The target is ribosomal protein S18-alanine N-acetyltransferase from Cyanobacteriota, or possibly one domain of it. The site spans strands, loops and part of a helix, with a mix of aromatic, aliphatic and charged side chains.

Target sequence: MISLELKLQLLTSKDLSAILELDQACFGGLWTMEGYQRELGSPNSDLIGLFSSISQTKLLGMGCFWSILEEAHITILAVHPQYHRQGLGQALLYSLLQTASDRGLERATLEVRTSNLAAISLYQKFGFKTAGRRRRYYQDNGEDALILWRSDLQQPQFQATLTDWHIKVSQQLSKYSWQLLG

The starting design, a 68-residue helical minibinder: MSKTKSERLFDKVKEIMKEYDPDAFSKRLFRQLKEAYEEGDDKEVVFWALALGALYGRYKEVEEIVEQ

The two are predicted to dock like this:
């Protein structure tokens, strides 16, 4: 009775209301409605949702990257606060890296607050390494950002790494009665 | 002989952003572009100009300048 299915899929304009609710819950409004509308229509943006198939389909998290030159620049990785620490962030990051590799991109990059130890730990688990720092990147409190890179997305061994991550993420999710579809 | 590629990218992004009411996120990205331009960091100018193009759904217009 407690088999709960999770599904990763591209977000579309039909999901806009759910996206805005998730943004509000996670960030208090990171992007505007117009911002998300542009992302949903952009060929350079991949906006991926993590859905639960409980009695009603529910958006539990989302991830986004921009294809810029040979890089997947990750701009959003968000899980609804009520579902933290169950492996949902790992599932989203796995999906972003798989998608970036499928698009032929060479590396994934991102900025993250120096104080966001949970997010940094997650990225390091997936092989991201510190590549630099942007001073006073976040205007609200003057906080620096760390620049993190995950290289070698096109190396043959990366596909084996993706397979290992899928297994480990699926195992972690199953501890919380989540079954990742696909 | 007058404008560099970085200057043309900077000018293009300013032109794009005048068409919109920028939010805090877009202002953060523009600050990175402006700082890169003022410091003469041409690689960062290219990156942030393309990022702002992506944000506004105008990536190809910016990319055309990059490829000239």
């Amino acid at each position: 009775m407690i088999s709960l299915e999770l599904k990763l899929q591209l977000l579309t304009s039909k999901d806009l209301s759910a996206i805005l609710e998730l943004d509000q819950a996670c960030f208090g409004g990171l992007w505007t409605m117009e911002g998300y509308q542009r992302e949903l229509g952009s060929p350079n943006s991949d906006l991926i949702g993590l859905f639960s198939s409980i009695s009603q389909t529910k958006l539990l998290g989302m991830g986004c990257f921009w294809s810029i030159l040979e890089e997947a620049h990750i701009t959003i990785l968000a899980v609804h606060p009520q579902y933290h620490r169950q492996g949902l962030g790992q599932a989203l990051l796995y999906s972003l890296l798989q998608t970036a590799s499928d698009r032929g991109l060479e590396r994934a990059t991102l900025e993250v607050r120096t104080s966001n130890l949970a997010a940094i730990s997650l990225y390091q688990k997936f092989g991201f390494k510190t590549a630099g720092r942007r001073r006073r990147y976040y205007q609200d409190n003057g906080e620096d950002a760390l620049i993190l890179w995950r290289s070698d997305l096109q190396q043959p061994q990366f596909q084996a790494t993706l397979t290992d991550w899928h297994i480990k993420v699926s195992q972690q999710l199953s501890k919380y009665s989540w079954q990742l579809l696909g | 002989m007058s404008k560099t590629k970085s200057e043309r990218l900077f000018d293009k992004v300013k032109e794009i952003m005048k068409e919109y009411d920028p939010d805090a996120f877009s202002k953060r990205l523009f600050r990175q572009l402006k700082e890169a331009y003022e410091e003469g960091d041409d690689k960062e100018v290219v990156f942030w100009a393309l990022a702002l193009g992506a944000l506004y759904g105008r990536y190809k217009e910016v990319e055309e300048i990059v490829e000239q």

Every structure and binding outcome here is computed, and none comes from a measurement.

In the starting model, the binder's second helix lies against target L30, W31, W66 and the loop from R136 to Q139. Its third helix covers target W66, I68, L69 and H73 and reaches R38 and R134. Each candidate is made from the best design so far, the baseline, and compared with it.

The first candidate changes L to F at position 29, and the modelled interaction is essentially unchanged. Both side chains rest against target W66 from the second helix, and the ring finds no additional partner. The baseline keeps leucine.

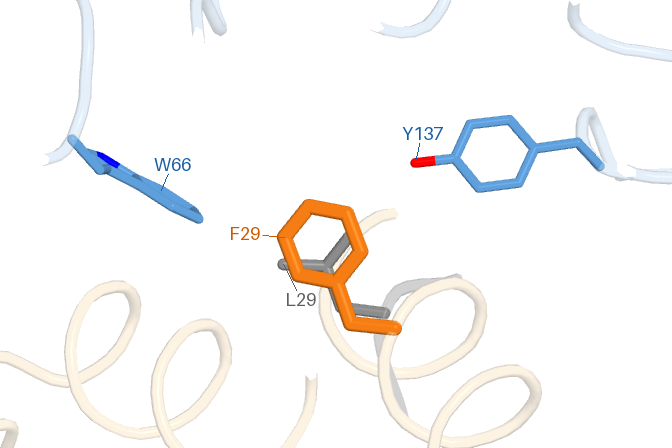
L to F at position 29, with the old side chain in gray, the new one in orange, and target W66 and Y137 in blue. Here and below, any dashes link polar atoms that lie close in one sampled model; a bond that most other predictions lack is treated as absent in the text.

With F to L at position 47, in the third helix, the modelled interaction gets much weaker. Phenylalanine lies against target I68 and H73, whereas leucine only grazes target N44. The binder also shifts, and its R31 loses contact with target Q139, so the ring may help seat the whole binder. F47 stays.

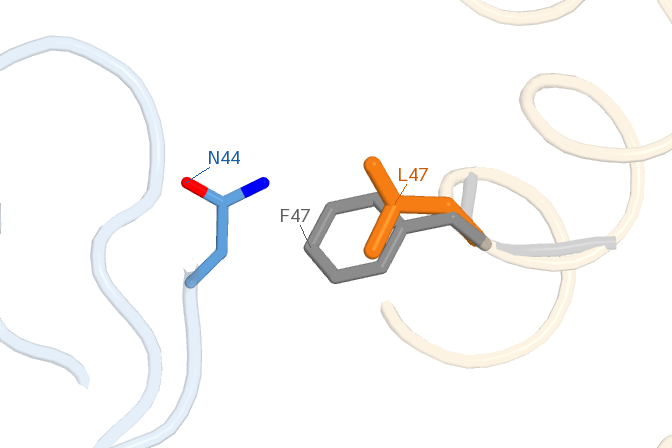
F to L at position 47 near target N44, with the old binder laid onto the new pose.

A to S at position 49 is favored by the calculation. Neither residue at this third-helix position makes a lasting contact with the target, so the contacts don't explain the gain. S49 joins the baseline.

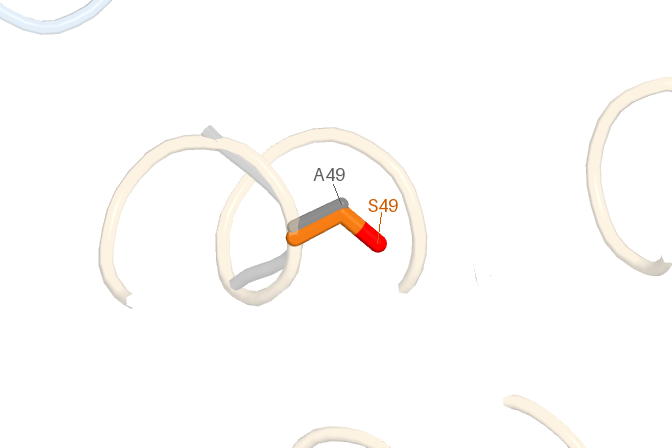
A to S at position 49, with no target residue close enough to draw.

Changing L to Y at position 55 makes the modelled interaction stronger. Leucine, late in the third helix, touches target W66 and makes a backbone hydrogen bond to target R38. Tyrosine keeps both and also reaches target W31, while binder F25 picks up contact with target L30. The larger ring plausibly helps by engaging both tryptophans, and it is carried forward.

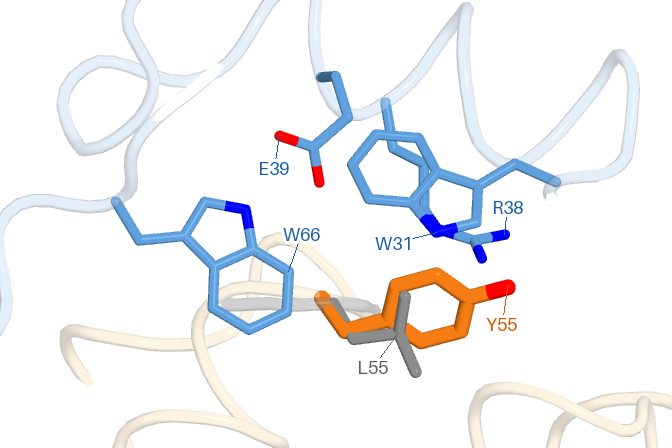
L to Y at position 55, with target W31, R38, E39 and W66.

Next door, Y to F at position 56 is computed to be unfavorable. Either ring only brushes target R38, so the interface offers no clear reason why removing the hydroxyl matters. The baseline is unchanged.

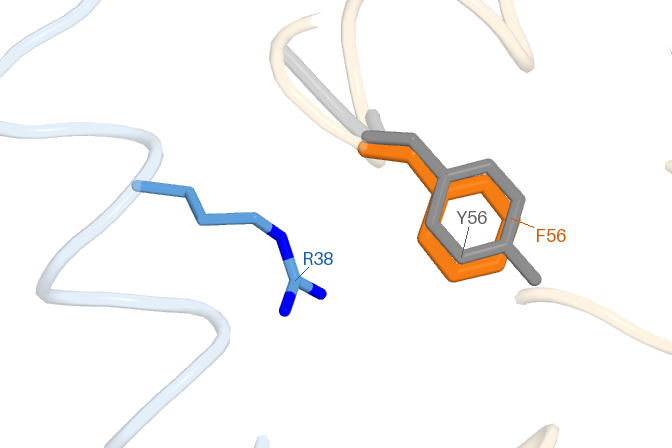
Y to F at position 56, beside target R38.

The next candidate combines F to L at position 25, R to P at position 28 and R to M at position 31, and it is strongly disfavored by the calculation. All lie in the second helix. Leucine keeps target L30 and W31 but loses W66. Proline stays on target Y137 and trades Y138 for Q139. Methionine gives up the arginine's hydrogen bonds to the backbone of target R136 and Y137 and finds no stable partner.

Binder Q32 gains a hydrogen bond to target R134, evidently too little to compensate. Proline may also strain the helix, since it has no backbone NH, but the loss can't be assigned to any one mutation. None is kept.

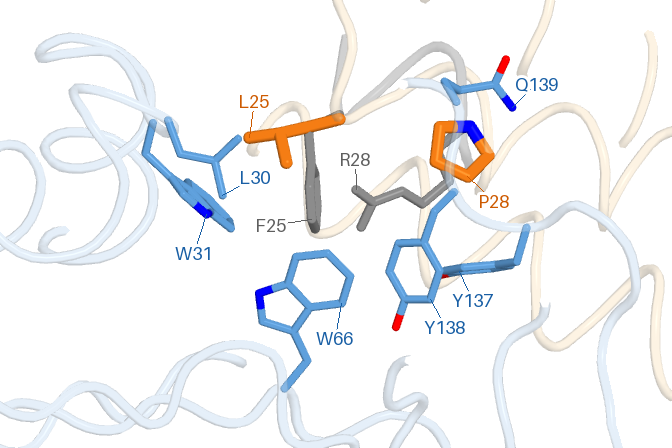
F to L at position 25 and R to P at position 28, with target L30, W31, W66, Y137, Y138 and Q139.

E to Q at position 7 is neutral in the calculation. This first-helix residue has no persistent target contact with or without its charge, and the baseline retains glutamate.

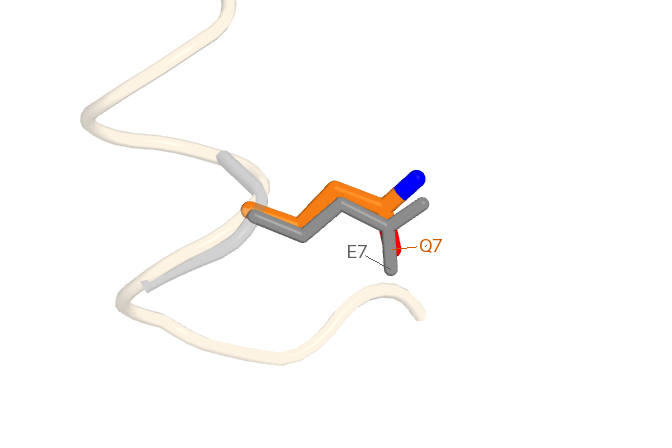
E to Q at position 7, with no target residue near enough to show.

Q to N at position 32, A to L at position 54 and Y to F at position 56 come together, and the modelled interaction gets stronger. Glutamine simply leans on target Y137, while the shorter asparagine sits against and hydrogen bonds to both R134 and Y137. Leucine extends the alanine's contact with target W66 to N44 and I68. Position 56 still only skims target R38.

The surrounding contacts adjust too. Binder F25 trades target L30 for T75, and binder R31 adds a hydrogen bond to the backbone of target R135 and lies against Y137. Target R134 loses its salt bridge with binder E44 and its contact with binder W48. The new hydrogen bonds and fuller hydrophobic packing are the likely sources of the gain, since the mutation at 56 was disfavored alone, but neither N32 nor L54 is tested separately. All three mutations enter the baseline.

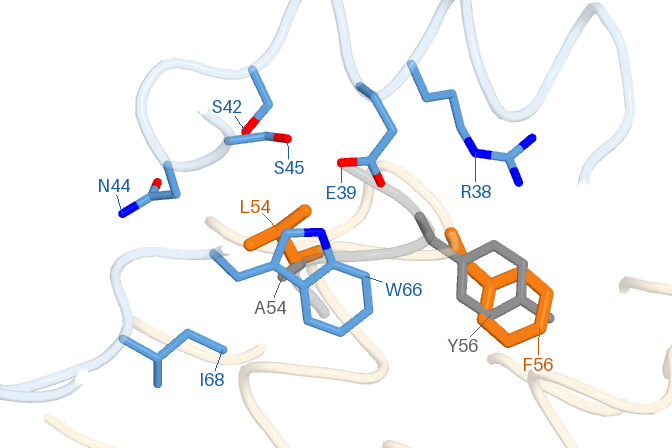
A to L at position 54 and Y to F at position 56, with target R38, E39, S42, N44, S45, W66 and I68.

A candidate with R to Y at position 31, N to Y at position 32 and G to Q at position 57 is computed to be highly unfavorable. Tyrosine at 31 loses the hydrogen bonds to the backbone of target R135 and R136, along with the contact with Y137. Tyrosine at 32 still touches target R134 and Y137 but hydrogen bonds only to R134. Glutamine, in the loop after the third helix, gains a hydrogen bond to the backbone of target R38.

Elsewhere, binder F25 leaves target T75, and binder V46 and F47 leave target L69. The lost hydrogen bonds may contribute, though the mutations' effects can't be separated. The set is dropped.

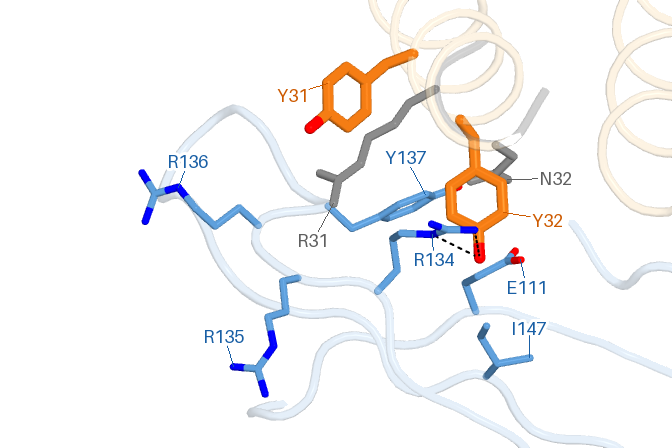
N to Y at position 32 and R to Y at position 31, with target E111, R134, R135, R136, Y137 and I147.

With F to K at position 47, L to S at position 50 and G to D at position 57, the modelled interaction gets far weaker. In this baseline, binder F47 spreads across target I68, L69, E71 and H73. Lysine keeps I68, forms a salt bridge with E71 and hydrogen bonds to target T109, but loses L69 and H73. Serine hardly reaches target I68, which leucine covered, and aspartate settles against target R38. The new polar contacts probably fail to repay the lost hydrophobic packing, although no mutation is isolated here. The baseline stands.

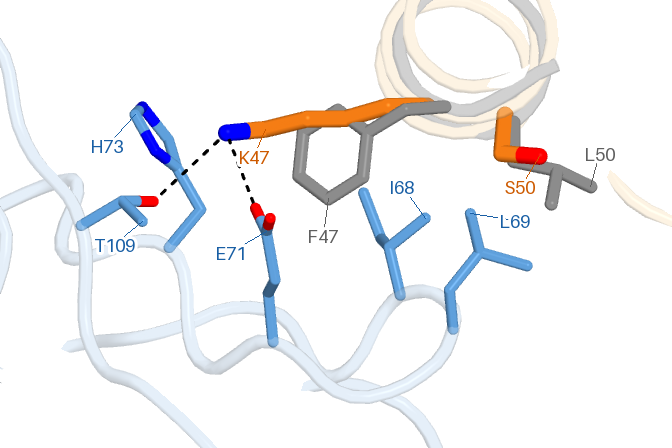
F to K at position 47 and L to S at position 50, with target I68, L69, E71, H73 and T109.

V to W at position 46 makes little difference to the calculation. Valine, in the third helix, sits against target L69, while the much larger tryptophan only grazes it. The extra bulk adds no packing, and valine stays.

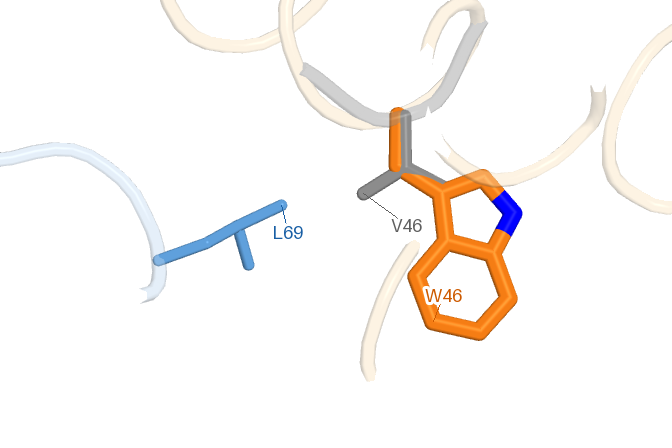
V to W at position 46, beside target L69.

R to I at position 28 is disfavored by the calculation. Arginine lies along target Y137 and Y138, but isoleucine reaches only Y137. A long side chain with a flat, positively charged tip suits aromatic rings, which may be why a short, branched one does less well. R28 is retained.

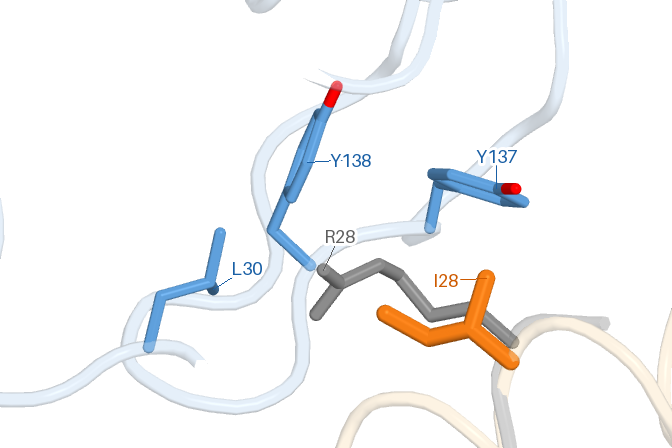
R to I at position 28, with target L30, Y137 and Y138.

F to I at position 47 leaves the modelled interaction about level. Isoleucine holds target I68 and L69 but loses E71 and H73. Binder L54 also loses target I68, and binder E44 ends up near the like-charged target E71. An aromatic ring is therefore not essential here. Isoleucine preserves hydrophobic packing that leucine lost, which may explain the contrast, although leucine was tried on an earlier baseline. F47 remains.

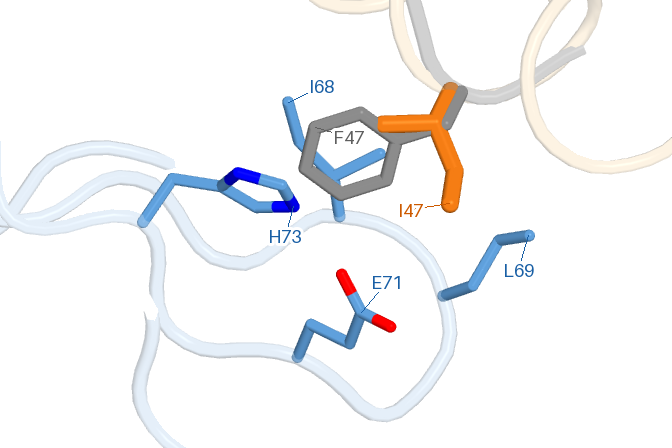
F to I at position 47, with target I68, L69, E71 and H73.

For F to R at position 25, the computed result is about the same as the baseline. Arginine keeps target W31 but loses W66 and T75, and binder Y55 slips off target W31. The contacts don't explain why these losses cost so little. The mutation is not adopted.

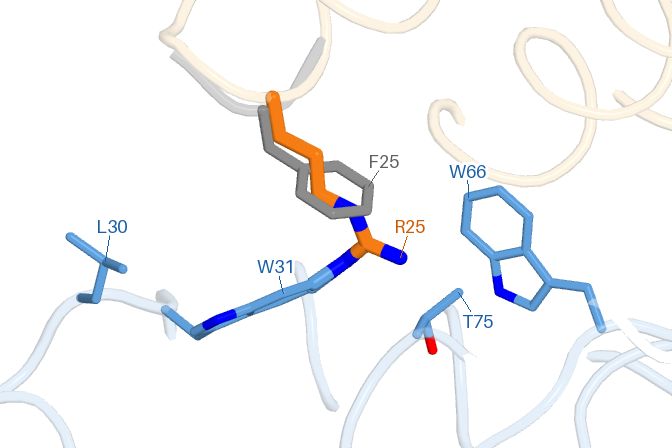
F to R at position 25, with target L30, W31, W66 and T75.

Together, F to Y at position 25, K to T at position 27 and E to Q at position 35 are computed to be neutral. Tyrosine keeps target W31 and W66 and exchanges T75 for L30, while binder A24 gains a backbone hydrogen bond to target Q139. Positions 27 and 35 remain at the fringe, scarcely meeting target Q139 and R134, respectively. The packing is broadly similar, and the baseline holds.

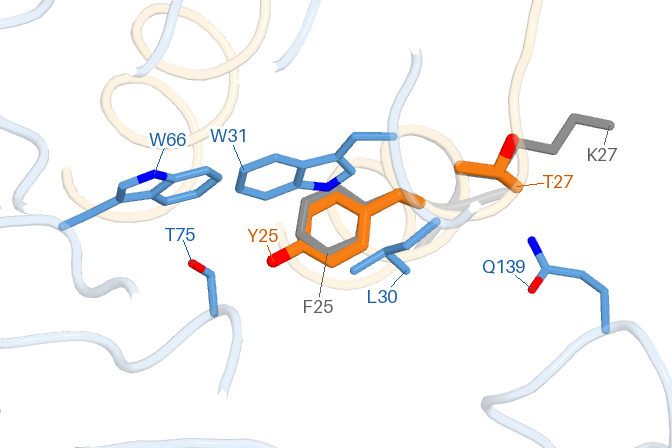
F to Y at position 25 and K to T at position 27, with target L30, W31, W66, T75 and Q139.

D to N at position 41 is neither favored nor disfavored by the calculation. This binder loop position has no consistent target contact in either form, so aspartate stays.

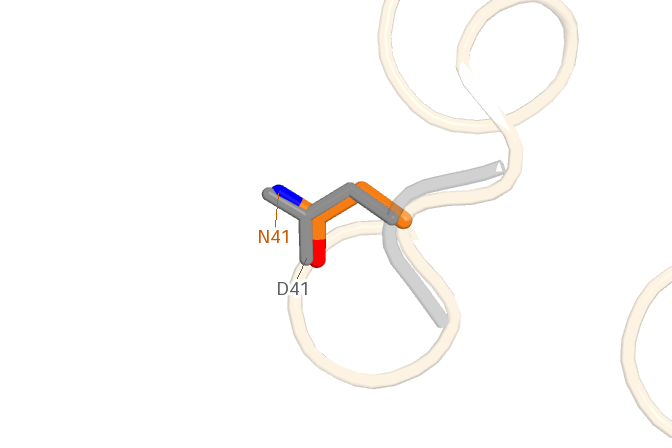
D to N at position 41, with no target residue within drawing range.

With R to W at position 31, the modelled interaction hardly changes. The binder's new tryptophan keeps contact with target Y137 but loses the hydrogen bonds to the backbone of target R135 and R136. Those bonds thus appear replaceable, perhaps by aromatic packing. Methionine and tyrosine kept no stable contact from this position, though both came with other mutations. The baseline keeps arginine.

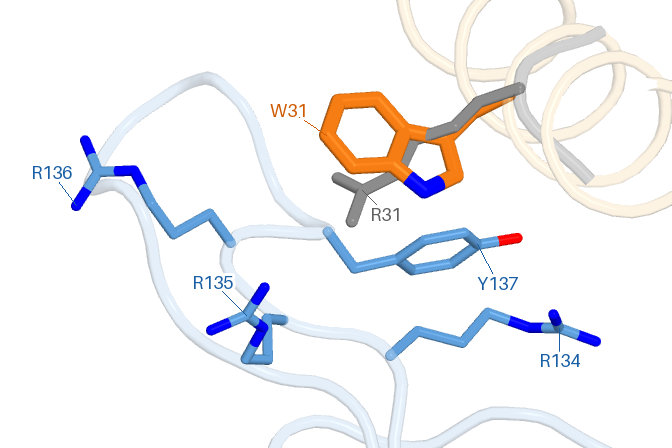
R to W at position 31, with target R134, R135, R136 and Y137.

The best design overall carries Q to N at position 32, A to S at position 49, A to L at position 54, L to Y at position 55 and Y to F at position 56. Its modelled interaction is much stronger than that of the starting design, and its interface is predicted with confidence.

Final sequence: MSKTKSERLFDKVKEIMKEYDPDAFSKRLFRNLKEAYEEGDDKEVVFWSLALGLYFGRYKEVEEIVEQ

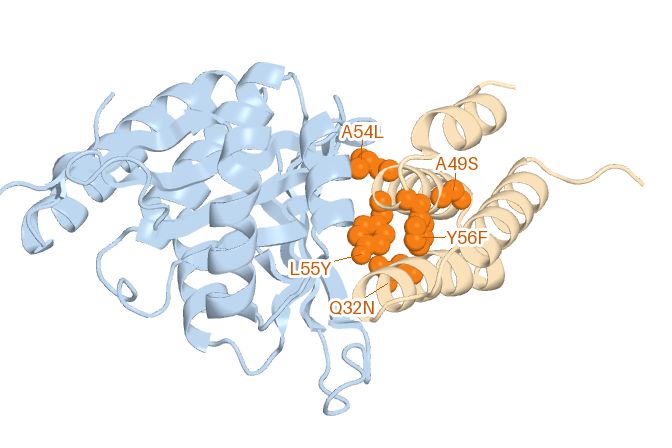
The final complex, with the target in pale blue, the binder in pale orange and the side chains that differ from the start as orange spheres.

For this target, the predictions favor broad hydrophobic coverage of its W31, W66, I68 and L69. On the binder, that means tyrosine at 55 to reach both tryptophans and a hydrophobic side chain at 47 that stays on target I68, either phenylalanine or isoleucine. Leucines at 50 and 54 fill out this patch, though the evidence for each comes from combined mutations. Serine at 49 is also favored, for reasons the contacts don't reveal.

Along the target stretch from R134 to Y138, the predictions favor arginine at binder position 28 to span both tyrosines and, as part of a group, a compact hydrogen-bonding asparagine at 32. Binder position 31 accepts arginine or tryptophan, both of which stay on target Y137, and positions 25, 29 and 46 also allow some variation.

The calculations argue against leucine at 47, isoleucine at 28 and phenylalanine at 56 on its own. They also disfavor the combinations that put proline in the second helix, tyrosines at both 31 and 32, or polar side chains at 47 and 50, even though each of these gains a hydrogen bond or salt bridge.